# Shaping an antibody Fv against a STAS/SEC14 domain protein

Target, a STAS/SEC14 domain-containing protein from Flavobacteriia: MINQLESKKENTLIYEFSEFITQYDIKKIEKDIEKVLKNRDKVNLMLYVHVEGENIASFVEEFRAGIKYWNKLNKIAYIGKKEKWARWVVIDNFFTKFKEKYFELDDIERAWKWLNE

Starting Fv: VH: EVQLQESGPSLVKPSQTLSLTCSVTGDSVKDGSWSWIRKFPGNKLEYMGYINWEGKTYYHPSLKSRISITRDTSKNQHYLQLSSVTTEDTATYYCANGFSDYWGEGTLVTVSA VL: DIVLTQSPATLSVTPGDSVSLSCRASQSVRKSLHWYQQKSHESPRLLIKYASTLESGIPSRFSGSGSGTDFTLSINSVETEDFGMYFCQQSFKRQATFGGGTKLEIK

Computed backbone of the complex, before any changes:
């Protein structure tokens, strides 16, 4: 279930997921991206991902496979529980056009700092 | 429209270091990830490694003792060095962006005495 | 290493035929499987990203399917410019690997 959170930055969309990500969820995100692009060149995403283990990989791979606005995305911050994400998925973005980085739930200030730089 | 172009020697002697330059236009090397791939005789492709936007590198394990991928963001270039080459390193060398939707034209490097 | 096995090694067809090319991974790569075309004397060109997403500028006669270990590239009504080599590549692990390729040639 996707839940959109209020963002303090117009160029940054925030979503929370308690389960897997679906194609319907991705289409909602794309529609919201289109609205931001009326006044911005690029969009950042902050994605709260509450899944664990192999489901982390499934989430990231489904997002990458489904999203169509690769040239309009700048940075994707994945926010999750304290866990070694590198164990499950490669987040160094060598096979995406947008930058990706993982942050723990108690590290949100660092995520915002990175998104704004 | 990103463009990549390899440059460097086409002939290298065994035991020497192969050095190639990839010049990038239409994008900033600082903001992307950049790869080197080679194609051997017989159409076999090998992903040699990459340098990401933070300057971190990853190399094919079989090459890790001999390979270096670096960048110069002021020149908008990235580089491949492969030391101690043998005839088995004869291949067409490509640079690409990390996502590999933009490739250079490739440069044939022959390792021969 | 994740081994990608492509079949057939060579596929001889007449323009207008529809074809399917197979790529099988030695372990699950989920959807991190990409397809490239390489024509004679050209650099590889990305066709399909993440198993099924068509890259911009690629004709709609190309499509991809699969997940996990078994993947298919389909070409509906092959055209003369489609002849060449086709490679699959996985990016599931940092050590990316390519398949051995399928040669699509005119019959």

The site centres on a target loop bearing Asp92, Phe94, Phe95 and Lys97. Nearby helices present Glu54, Glu61, Glu62, Arg64 and Trp70, and a strand presents Lys99 and Lys101.

Binder residues carry H: (heavy) or L: (light), and target residues have no prefix. Numbering runs sequentially along each chain. Each round mutates the reference, the best design so far. All structures and outcomes here are computed, not measured.

## Round 1

Q: What do H:Phe99Met and L:Tyr50Glu do?

A: The variant ranks far lower and is dropped. In the reference, these CDR-H3 and CDR-L2 rings both contact Trp70 and Phe95. Losing them may strip important packing, but the variant has no reliable placement to confirm this.

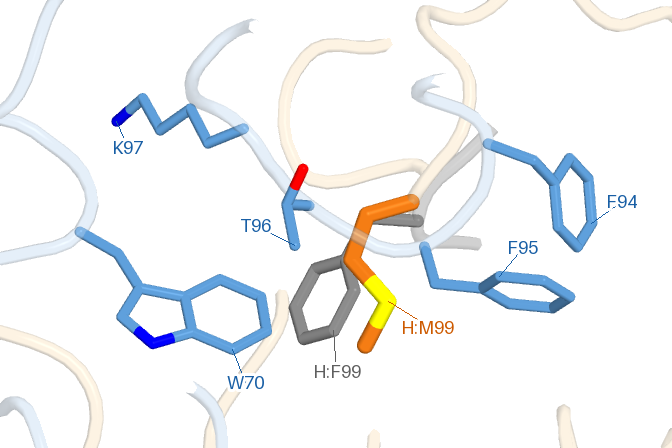
H:Phe99Met near Trp70, Phe94 and Phe95, with the old side chain gray, the new one orange and target residues blue. Here and below, any dashes link polar atoms that lie close in one sampled model; the discussion ignores those that don't recur across predictions.

## Round 2

Q: How does L:Lys31Arg fare?

A: It ranks about level, so the reference stays. Either positive side chain lets CDR-L1 form a salt bridge with Glu62, which may explain the tie despite a lost hydrogen bond from L:Ser32 to Glu61.

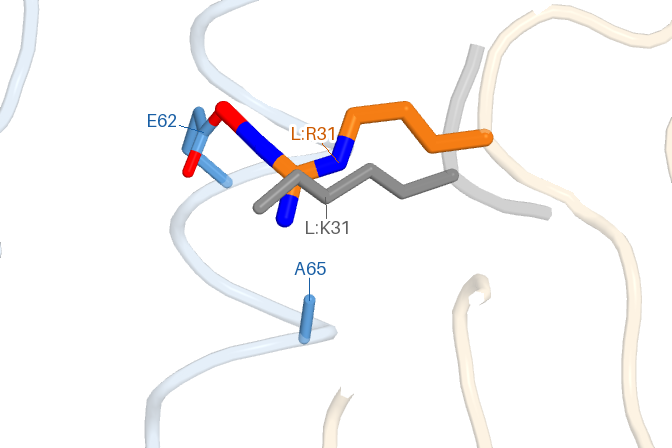
L:Lys31Arg beside Glu62 and Ala65.

## Round 3

Q: What about H:Thr57Val, H:Tyr58Asn and H:Phe99Trp?

A: Together they are expected to hurt and are discarded. The two CDR-H2 positions lack steady target contact before and after. Tryptophan adds a hydrogen bond to the Phe95 backbone but leaves Lys97, while L:His34 loses Phe95. The larger ring may fit awkwardly, though its effect is not isolated.

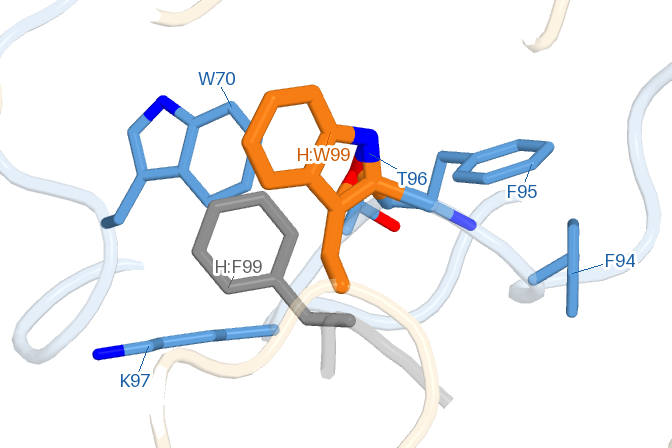
H:Phe99Trp with Trp70, Phe95 and Lys97.

## Round 4

Q: Where do H:Asp31Glu, H:Tyr50Val and H:Asn52Asp leave the design?

A: Its rank is essentially unchanged, and they are not adopted. H:Glu31 preserves the salt bridge to Lys99, and H:Val50, H:Asp52 and H:Tyr58 meet Phe94. However, H:Tyr47 loses that ring and H:Phe99 loses its backbone hydrogen bond to Phe94, so gains and losses may cancel.

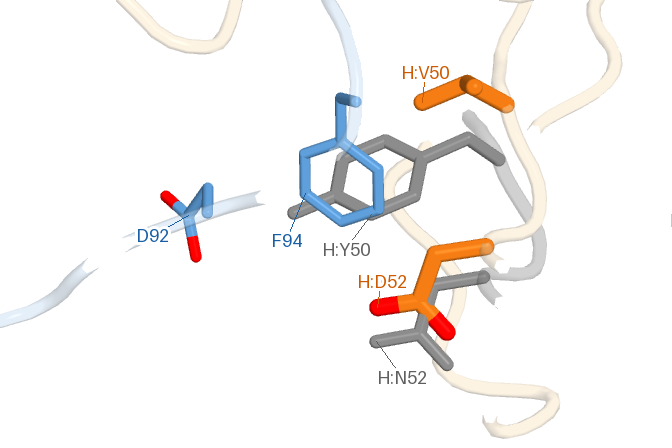
H:Tyr50Val and H:Asn52Asp near Asp92 and Phe94.

## Round 5

Q: What follows from H:Gly98Arg?

A: A far lower rank, so glycine stays. This CDR-H3 residue only grazes Phe94 and Phe95. The variant cannot be placed with confidence, plausibly because a long, charged side chain has too little room there.

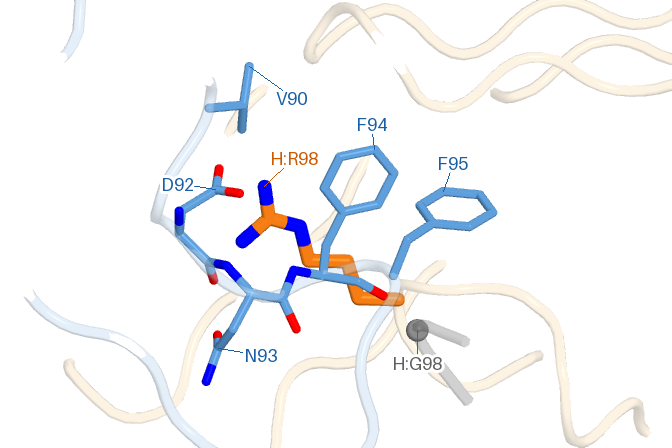
H:Gly98Arg overlaid on the earlier design's pose, near Asp92, Phe94 and Phe95.

## Round 6

Q: How do H:Ser33Leu, H:Tyr50Asn and H:Phe99Tyr compare with the reference?

A: They are expected to hurt badly and are rejected. All three original residues contact Phe94, so its surroundings change in size and polarity at once. No dependable complex emerges to show which mutation matters.

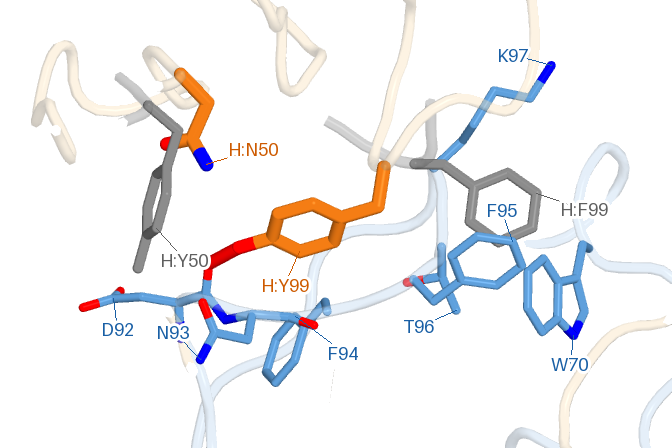
H:Phe99Tyr and H:Tyr50Asn with Trp70, Phe94 and Phe95.

## Round 7

Q: What happens with H:Phe99Pro and L:Ser32Tyr?

A: The pair ranks higher and becomes the reference. Proline keeps contact with Phe95, Thr96 and Lys97, but gives up Trp70 and, having no backbone NH, the hydrogen bond to Phe94. In CDR-L1, serine's hydrogen bond to Glu61 gives way to a tyrosine that lies against Glu61 and hydrogen-bonds to Arg64. That longer reach may help, though the credit belongs to the pair.

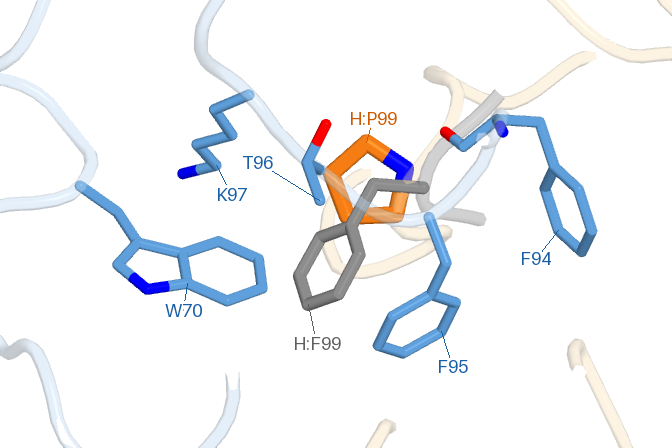
H:Phe99Pro beside Phe95, Thr96 and Lys97.

## Round 8

Q: What is the effect of H:Trp53Glu, H:Tyr58Ile and L:His34Asp?

A: The design ranks far lower and is set aside. In the reference, H:Trp53 rests against Lys99, Lys101 and Trp114, L:His34 meets Phe95, and H:Tyr58 has no steady contact. The variant's placement is uncertain, but acids probably replace that packing poorly, especially beside the nonpolar Phe95.

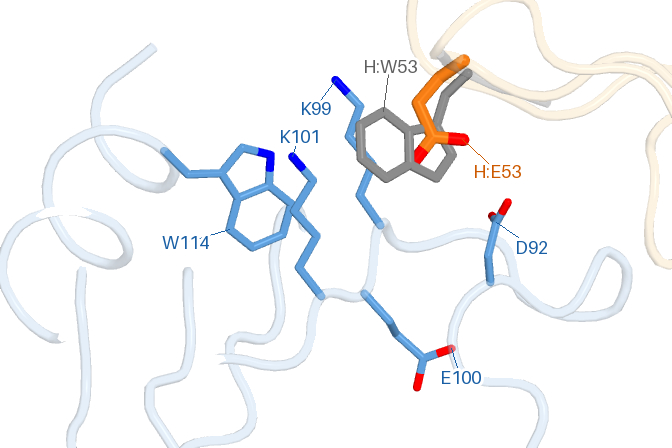
H:Trp53Glu overlaid on the earlier design's pose, near Lys99, Lys101 and Trp114.

## Round 9

Q: How do H:Gly32Gln, L:Lys31Arg and L:Ala96Gly fare?

A: They are expected to help, and all carry forward. H:Gln32 gives CDR-H1 a new contact with Lys97. Arginine trades the lysine's Glu61 contacts for a Glu62 salt bridge, L:Gly96 largely withdraws from Phe94, and H:Pro99 now reaches Trp70. L:Lys31Arg is neutral alone in round 2, so the gain may depend on its companions or the changed background.

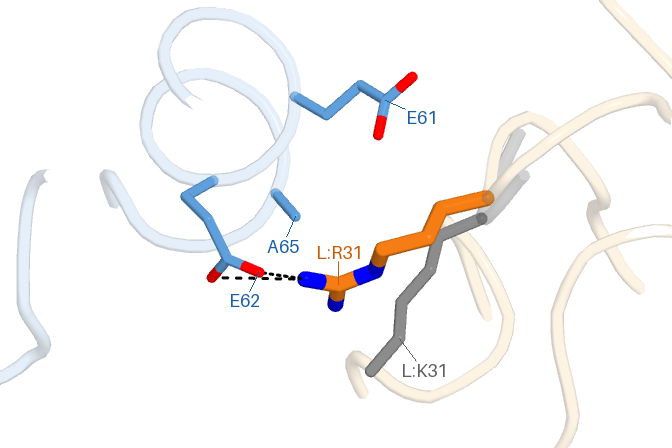
L:Lys31Arg with Glu61, Glu62 and Ala65.

## Round 10

Q: What do H:Asp101Thr, L:Arg30Pro and L:Gly96Arg bring?

A: The variant ranks far below the reference, which stands. The mutations remove salt bridges from H:Asp101 to Lys97 and from L:Arg30 to Glu54 and Glu61, and put a bulky charge near Phe94. Any of these could contribute, and there is no trustworthy complex to inspect.

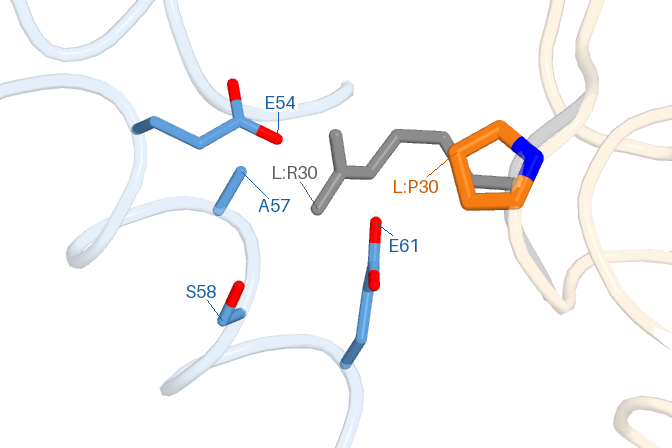
L:Arg30Pro overlaid on the earlier design's pose, near Glu54, Ser58 and Glu61.

## Round 11

Q: What does H:Gly98Arg do in the current reference?

A: It again ranks far lower and is dropped. Where glycine merely brushes the loop, arginine now forms a salt bridge with Asp92 and hydrogen bonds to the Asn93 and Phe94 backbones. These contacts do not explain the fall; crowding or the cost of burying a charge may outweigh them.

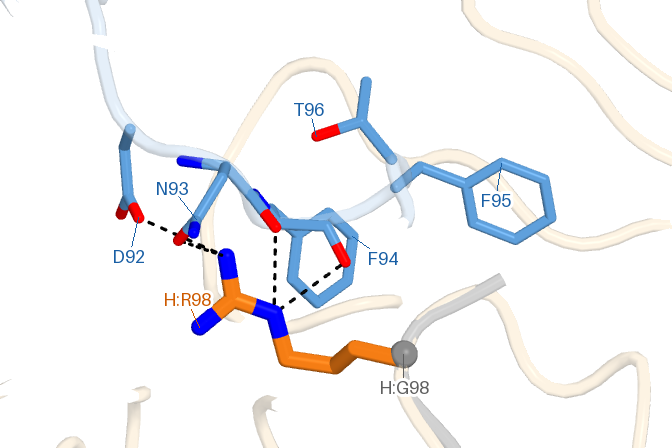
H:Gly98Arg with Asp92, Asn93 and Phe94.

## Round 12

Q: What comes of L:Tyr32Thr?

A: It is expected to hurt, so tyrosine stays. Threonine scarcely reaches Glu61 and loses the Arg64 hydrogen bond. L:Leu46 also loses Phe95, and L:Tyr50 its hydrogen bond to that residue, suggesting that L:Tyr32 helps seat the wider light-chain surface.

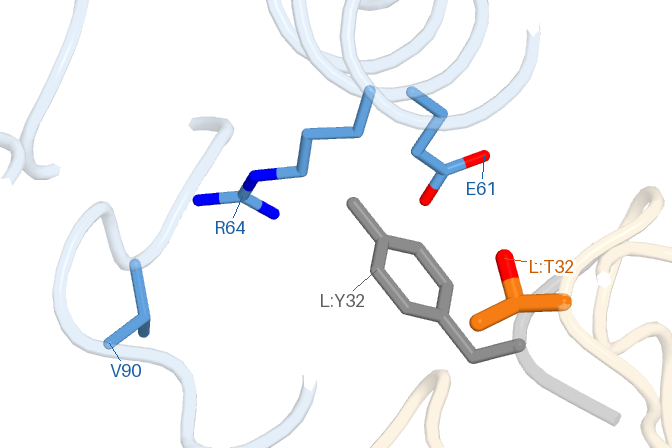
L:Tyr32Thr near Glu61, Arg64 and Val90.

## Round 13

Q: Where does L:Gln89Leu rank?

A: Higher, making it the new reference. Glutamine at this CDR-L3 position only skims Phe94 and Phe95, whereas leucine settles against Phe95. A nonpolar side chain probably suits the ring better. The gain comes despite H:Glu54 now lying near the like-charged Asp92.

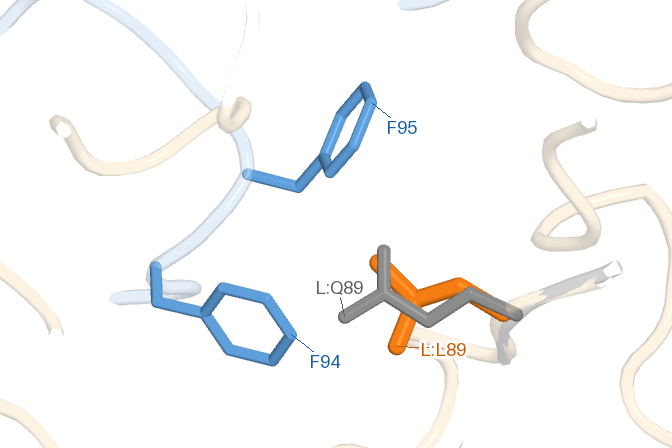
L:Gln89Leu beside Phe94 and Phe95.

## Round 14

Q: What about H:Asp101Val?

A: This mutation ranks lower and is not kept. Aspartate pairs CDR-H3 with Lys97, while valine makes no lasting target contact. H:Asp27 picks up a salt bridge to Lys97, apparently without making up the loss, and H:Asn52 loses its hydrogen bond to Asp92.

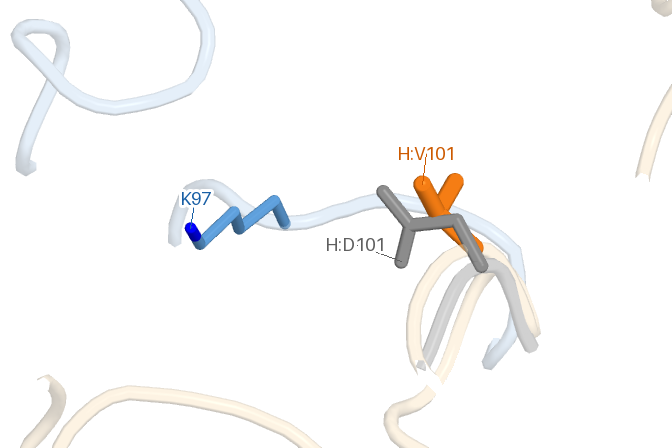
H:Asp101Val beside Lys97.

## Round 15

Q: What results from H:Pro99Trp, L:His34Leu and L:Tyr50Ile?

A: They are expected to hurt greatly, and the reference holds. Tryptophan restores the backbone hydrogen bond to Phe94 but leaves Thr96 and Lys97. L:Leu34 loses Phe95, and L:Ile50 loses both Phe95 and Trp70. Thinner packing around Phe95 is a plausible cause, though no single mutation can be blamed.

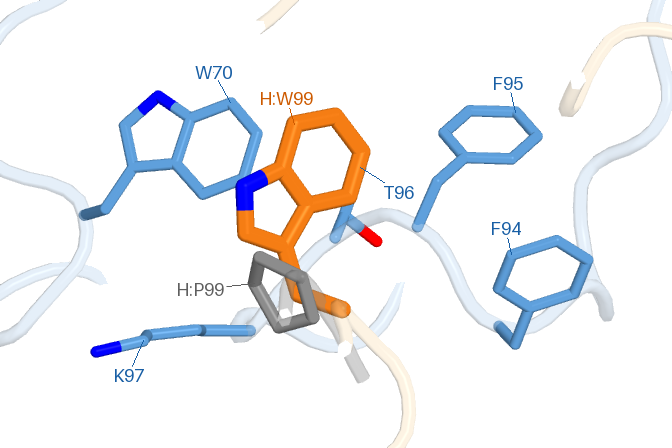
H:Pro99Trp with Trp70, Phe94 and Phe95.

## The best design

The round 13 design ranks far higher than the start, and its interface is predicted with confidence. It carries H:Gly32Gln, H:Phe99Pro, L:Lys31Arg, L:Ser32Tyr, L:Gln89Leu and L:Ala96Gly.

Final Fv: VH: EVQLQESGPSLVKPSQTLSLTCSVTGDSVKDQSWSWIRKFPGNKLEYMGYINWEGKTYYHPSLKSRISITRDTSKNQHYLQLSSVTTEDTATYYCANGPSDYWGEGTLVTVSA VL: DIVLTQSPATLSVTPGDSVSLSCRASQSVRRYLHWYQQKSHESPRLLIKYASTLESGIPSRFSGSGSGTDFTLSINSVETEDFGMYFCLQSFKRQGTFGGGTKLEIK

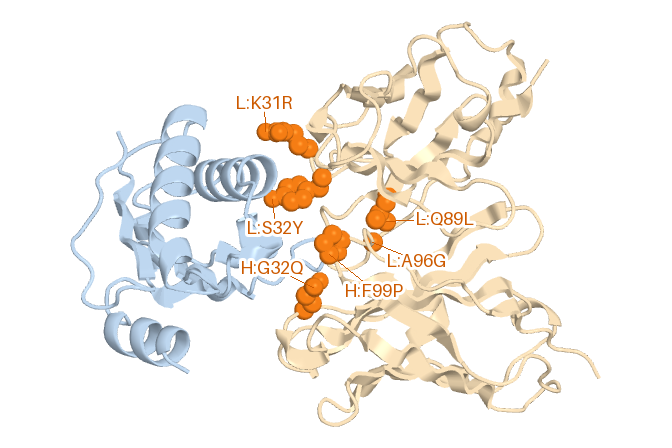
The final complex, with the target pale blue, the binder pale orange and side chains that differ from the start as orange spheres.

## What this target wants

The predictions favor surrounding the loop's two phenylalanines with closely fitting, mostly uncharged side chains. H:Ser33, H:Tyr47 and H:Tyr50 meet Phe94, while H:Pro99, L:His34, L:Leu46, L:Tyr50 and L:Leu89 meet Phe95. Single mutations support leucine over glutamine at L:89 and, facing Glu61 and Arg64, tyrosine over threonine at L:32.

Around this core, they favor complementary charges. L:Arg30 and L:Arg31 face the helical glutamates, L:Arg94 faces Asp92, and H:Asp101, H:Asp31 and H:Glu54 pair with Lys97, Lys99 and Lys101, respectively. H:Trp53 adds a broad ring against the last two lysines.

The predictions disfavor arginine at H:98, even when it adds contacts, and valine in place of H:Asp101. Replacing L:Tyr50, L:His34, H:Trp53 or L:Arg30 also looks risky, although that evidence comes only from combined mutations.